Side-chain preferences of a nanobody modelled against a CGNR zinc finger protein

The surface covered by the nanobody was mainly helical, with a small hydrophobic patch bordered by acidic and other polar side chains and adjoined by strand and loop residues. It belonged to a zinc finger CGNR domain-containing protein from Pseudomonadota. All structures and binding outcomes described here were computed, and none was measured.

The target sequence, possibly one domain of the protein, was: MKTNTLDDLALVGDNDALNMINTVVKIDGNLIDRWSSTEQLIYWLNKVAGIIVPDDLHSSSALLEKAKELREITRVLIQQKKEGHSLDIEPLNAFLHKASRWLNLEYDANQSLIVTHHYAKHSPEQVLAPLAEATAKLIAQEDFSLVKHCEHKDCVLWFYDKTKAHKRRWCSMKVCGNRHKVMKFRKKQATL

The starting nanobody sequence was: DVQLVESGGGSVQAGGSLRLSCAASGKTSSIKLMGWFRQAPGKEREGVAAGYRYSDFTYYADSVKGRFTVSLDNAENTVYLQMNSLKPEDTALYYCAASSSYPYAPLDPSKMDYWGQGTQVTVSS

Each trial was compared with the best design up to that point, termed the parent sequence. The first made Tyr102→Asp in the binder's CDR3, where the tyrosine lay against target Ile73, Val76, Asp88 and Pro91 and hydrogen-bonded to Asp88. The result was a large predicted loss. No reliable pose emerged, plausibly because aspartate left the hydrophobic patch uncovered and brought negative charge to an acidic neighbourhood.

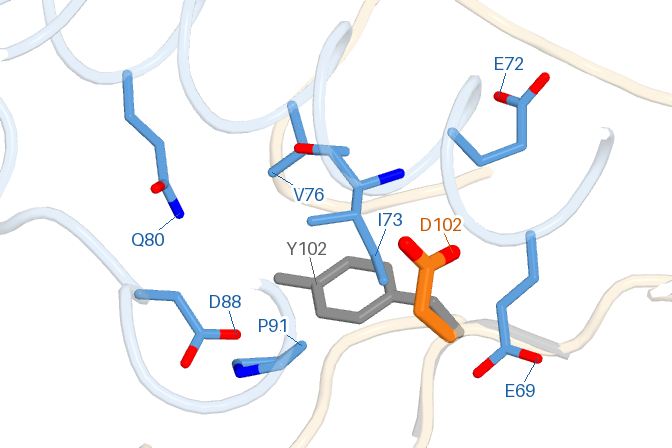
Tyr102→Asp is overlaid on the parent pose, with the old side chain in gray, the new one in orange and target residues, including Ile73, Val76 and Asp88, in blue. Throughout, dashed lines are the polar contacts of just the one model drawn; a bond that most other predictions lack is treated as absent in the text.

Tyr102→Ile replaced the same ring on the hydrophobic patch with a branched aliphatic group. This was predicted to be damaging. The binder could not be placed with confidence, suggesting that hydrophobicity alone was insufficient here.

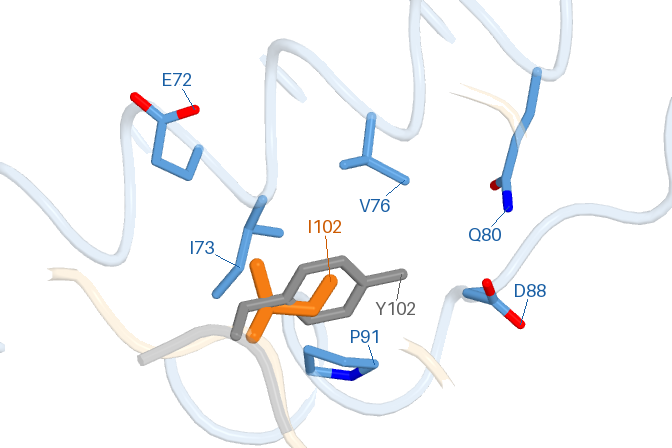
Tyr102→Ile is shown beside target Ile73, Val76, Asp88 and Pro91.

Tyr102→Arg put a positive charge where the tyrosine had bonded to target Asp88. A large loss was predicted, with no dependable binding geometry. Although arginine can pair with carboxylates, its flexible chain probably could not reproduce the packing of the ring.

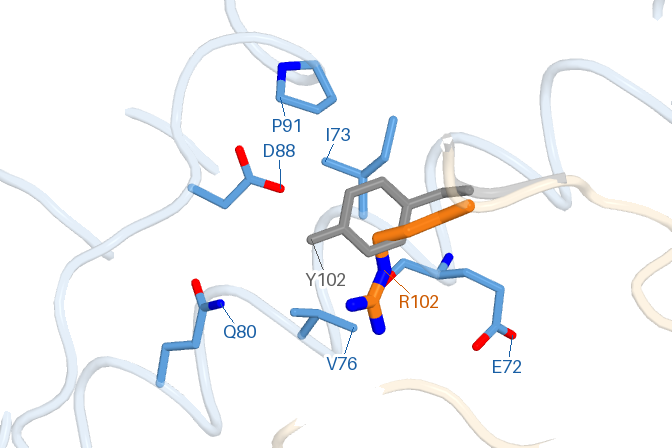
Tyr102→Arg is superimposed on the parent pose near target Glu72, Val76 and Asp88.

Tyr102→Leu offered a different aliphatic shape to target Ile73, Val76 and Pro91. It was predicted to be severely damaging, and the pose was again uncertain. Like isoleucine, leucine lacks both the flat ring and the hydroxyl of tyrosine, and either may have mattered.

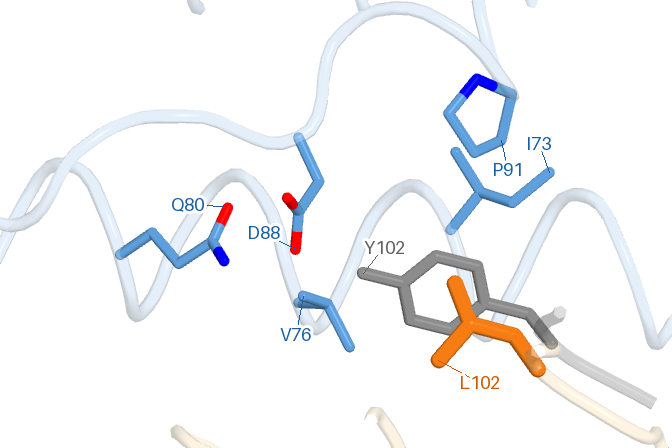
Tyr102→Leu appears with target Ile73, Val76, Asp88 and Pro91.

In CDR2, Ser55→Lys replaced a small residue that hydrogen-bonded to target Gln79. The mutation brought a large predicted loss and left no credible complex. A long, charged side chain may not have fitted so close to the target helix.

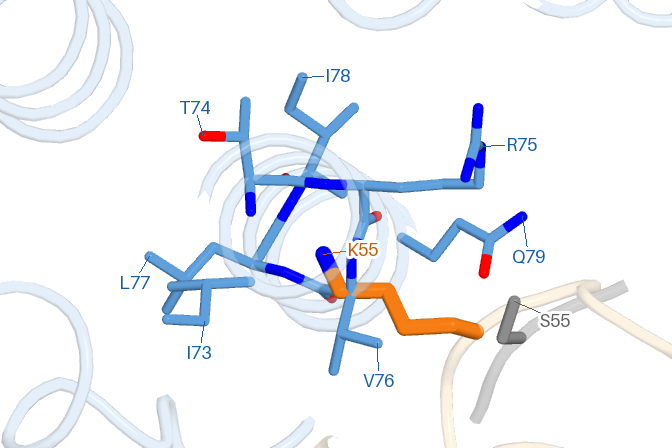
Ser55→Lys is laid onto the parent pose beside target Arg75, Val76 and Gln79.

Tyr52→Phe removed the hydroxyl from a CDR2 ring that rested against target Glu72 and Val76. This gave a predicted gain, and the variant became the parent sequence. Phenylalanine kept the contact with Glu72 but not with Val76, so the contacts alone did not explain the improvement. One possibility was that the hydroxyl had been partly buried without a hydrogen-bond partner.

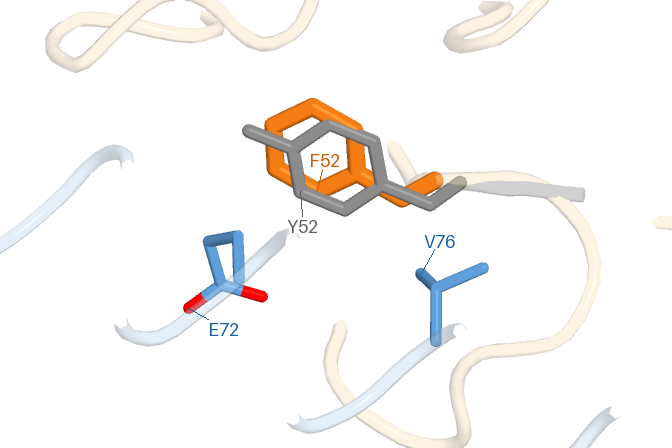
Tyr52→Phe is shown against target Glu72 and Val76.

In CDR1, Lys32→Arg altered the residue that formed a salt bridge with target Asp88. The exchange was predicted to be advantageous and was carried forward alongside Phe52. Arginine preserved the salt bridge and also reached target Pro91, so its broad guanidinium group probably added packing without sacrificing the charge pair.

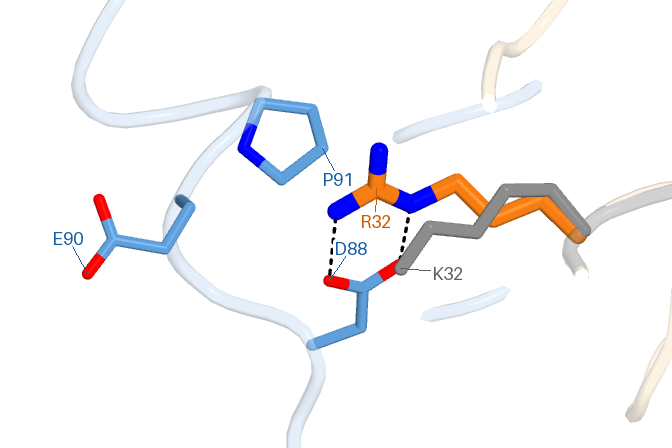
Lys32→Arg is drawn with target Asp88, Glu90 and Pro91.

The next trial combined Phe57→Val in CDR2 with Tyr104→Gly in CDR3. The phenylalanine had touched target Val24, Leu31, Arg75 and Val156, while the tyrosine had lain against Glu65 and Lys68 and hydrogen-bonded to Glu65. Together they produced a predicted gain, and both entered the parent sequence.

Val57 retained the contacts with target Leu31 and Arg75, and Gly104 bonded to Glu65 through its backbone. Elsewhere, binder Asp56 acquired a hydrogen bond to target His149, and binder Tyr59 settled against target Glu72. Less bulk at the edges of the interface may have let the loops sit more favorably, although neither mutation could be credited separately.

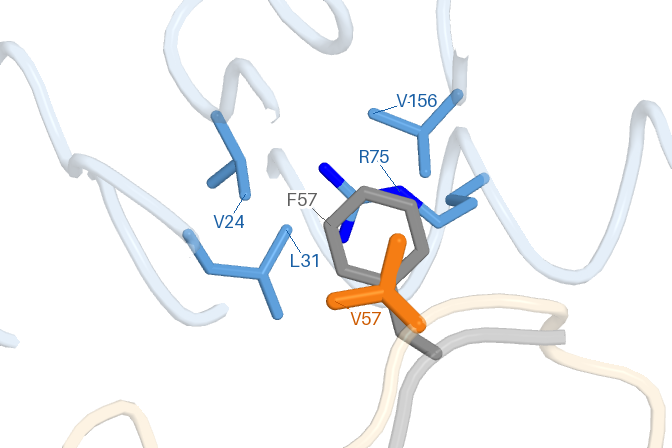
Phe57→Val is shown among target Val24, Leu31, Arg75 and Val156.

Phe52→Lys and Tyr102→Leu were then made together. Both rings now touched target Glu72, and Tyr102 still covered the hydrophobic patch and bonded to Asp88. The pair was predicted to be highly damaging and yielded no trustworthy pose. Leu102 had already fared badly alone, so the contribution of Lys52 remained unclear.

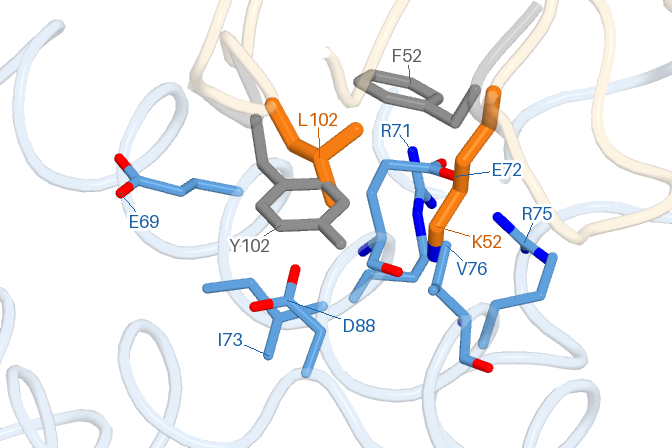
Phe52→Lys and Tyr102→Leu are overlaid on the parent pose near target Glu72, Ile73, Val76 and Asp88.

Phe52→Trp enlarged the ring lying against target Glu72. A large predicted loss followed, even though tryptophan hydrogen-bonded to Glu72 and touched both it and Val76. The bonds from binder Asp56 to target His149 and from binder Gly104 to target Glu65 disappeared, as did the packing of binder Tyr59 against Glu72. The indole seemed to have gained local contacts by shifting the rest of the binder.

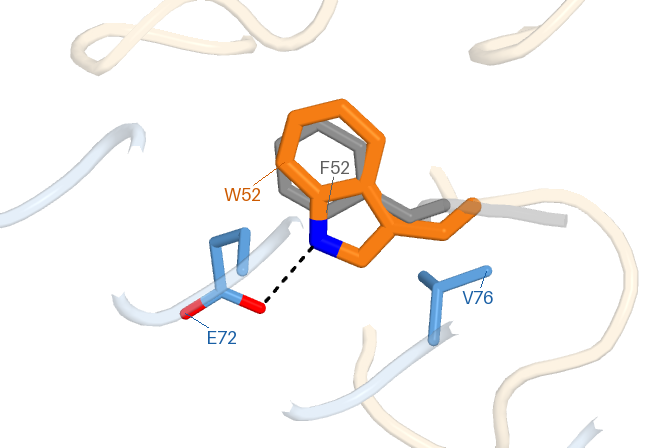
Phe52→Trp appears beside target Glu72 and Val76.

Gly104→Asn added a side chain where the binder's backbone bonded to target Glu65. The predicted loss was large. Asparagine lay against target Glu65 and Lys68, but the backbone bond was gone, along with the packing of binder Tyr59 against target Glu72. A side chain here probably hindered the close approach that glycine allowed.

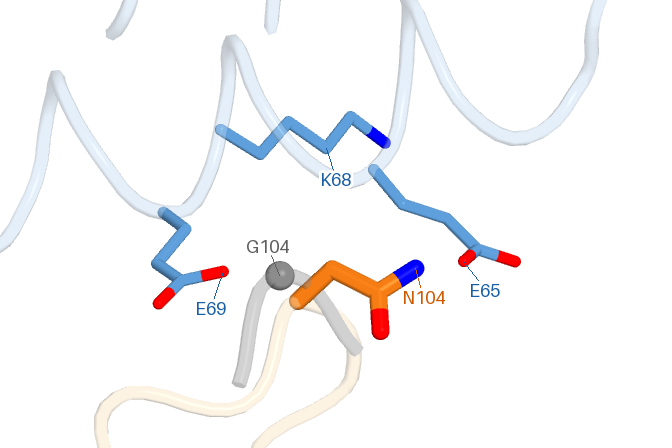
Gly104→Asn is drawn with target Glu65, Lys68 and Glu69.

Phe52→Tyr and Gly104→Arg jointly changed the ring on target Glu72 and the residue whose backbone bonded to Glu65. This combination was predicted to be strongly damaging, and the binder's placement became uncertain. Tyrosine had already been less favored at position 52, and arginine may have crowded position 104 despite the acidic residues nearby, but their effects were not separated.

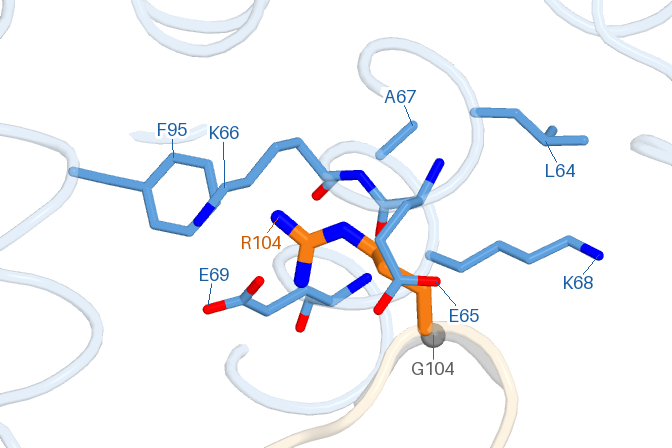
Gly104→Arg is superimposed on the parent pose near target Glu65, Lys68 and Glu69.

Tyr54→Lys replaced a CDR2 ring that leaned on target Gln80 and His85. The outcome was a large predicted loss. Lysine only grazed those residues and Ser86, suggesting that a narrow, flexible chain was a poor substitute for the aromatic face.

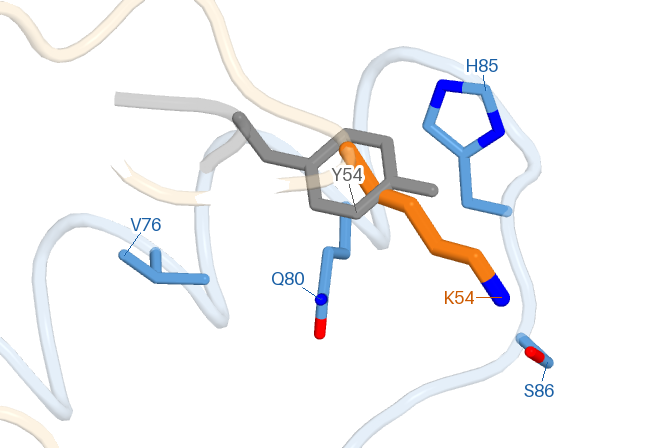
Tyr54→Lys is shown with target Gln80, His85 and Ser86.

Tyr54→Ser removed the same ring from target Gln80 and His85, while Ala105→Arg lengthened a CDR3 residue in marginal contact with target Glu65. A loss was predicted for the pair. Ser54 merely brushed target Arg75, Val76, Gln79 and Gln80. Arg105 packed against Glu65 and formed a salt bridge with it, but binder Gly104 lost its backbone bond to that residue. The new charge pair apparently did not compensate for what was given up, though neither mutation was tested alone.

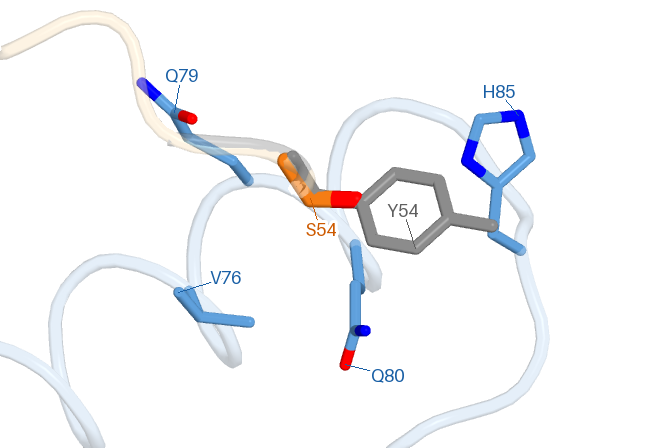
Tyr54→Ser appears with target Val76, Gln79, Gln80 and His85.

Tyr102→Ala and Pro103→Ile changed adjacent CDR3 residues, the first covering the target's hydrophobic patch and the second scarcely reaching its Glu65. They gave a large predicted loss with no well-defined complex. This was consistent with the earlier replacements of Tyr102, although removing the proline may also have loosened the loop.

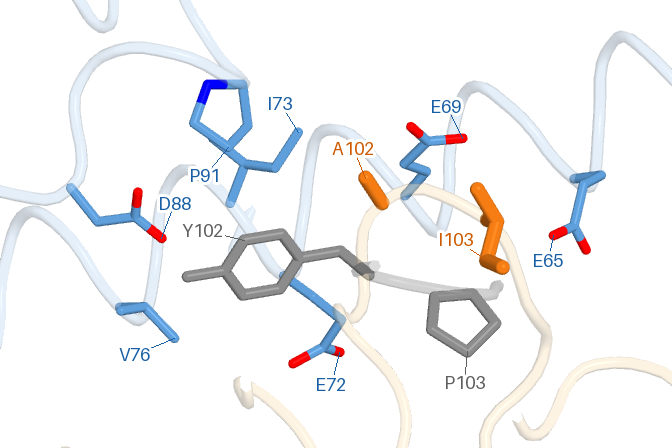
Tyr102→Ala and Pro103→Ile are laid onto the parent pose near target Glu65, Ile73, Val76 and Asp88.

Phe52→Leu exchanged the ring on target Glu72 for an aliphatic side chain. It was predicted to be very damaging, and no convincing pose was found. Taken with the tyrosine and tryptophan variants, this suggested that the site suited a flat, nonpolar ring of limited size.

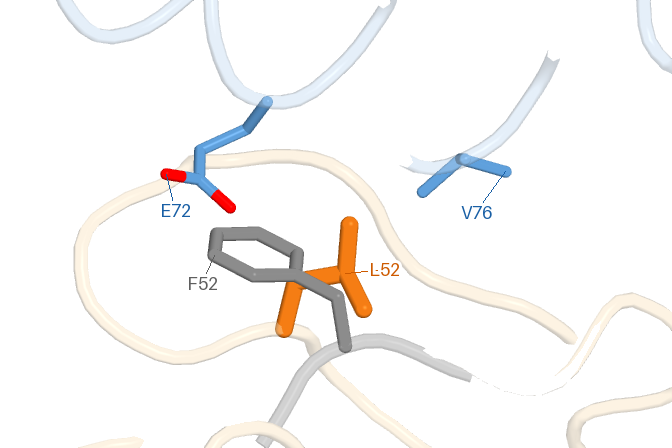
Phe52→Leu is shown beside target Glu72 and Val76.

The best design overall carried Lys32→Arg, Tyr52→Phe, Phe57→Val and Tyr104→Gly. It showed a large predicted gain over the starting nanobody, and its interface was modelled with confidence.

Its sequence was: DVQLVESGGGSVQAGGSLRLSCAASGKTSSIRLMGWFRQAPGKEREGVAAGFRYSDVTYYADSVKGRFTVSLDNAENTVYLQMNSLKPEDTALYYCAASSSYPGAPLDPSKMDYWGQGTQVTVSS

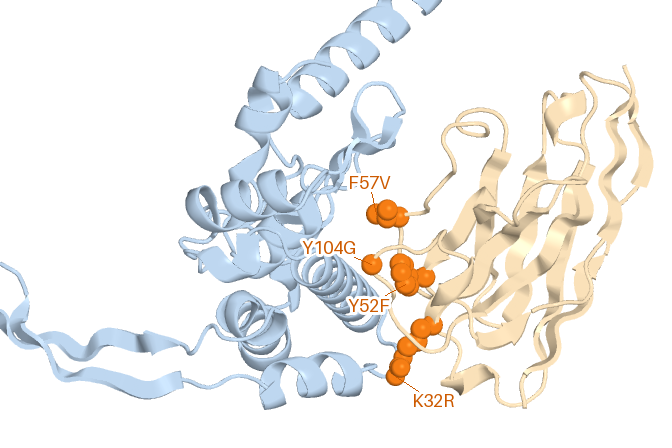
The whole final complex is shown with the target in pale blue, the binder in pale orange and the side chains that differ from the start as orange spheres.

Against this target, the predictions favored a binder built around well-fitted aromatic residues. Tyr102 covered target Glu72, Ile73, Val76 and Pro91 while bonding to Asp88, and no replacement tried was tolerated. Position 52 did best with phenylalanine against target Glu72, and position 54 with tyrosine against target Gln80 and His85. Around these rings, arginine was preferred to lysine at position 32 for pairing with target Asp88. Binder Asp56 and Tyr59 supplied hydrogen bonds to target His149 and Glu72, respectively, although neither was varied.

At the edges, the predictions favored small residues: serine rather than lysine at position 55, and valine at 57 together with glycine at 104, whose backbone could reach target Glu65. They argued against charged or aliphatic substitutes for the rings at positions 52, 54 and 102, a larger ring at 52, and the side chains tried at 104. More generally, they disfavored new local contacts that came at the expense of hydrogen bonds and packing elsewhere in the interface.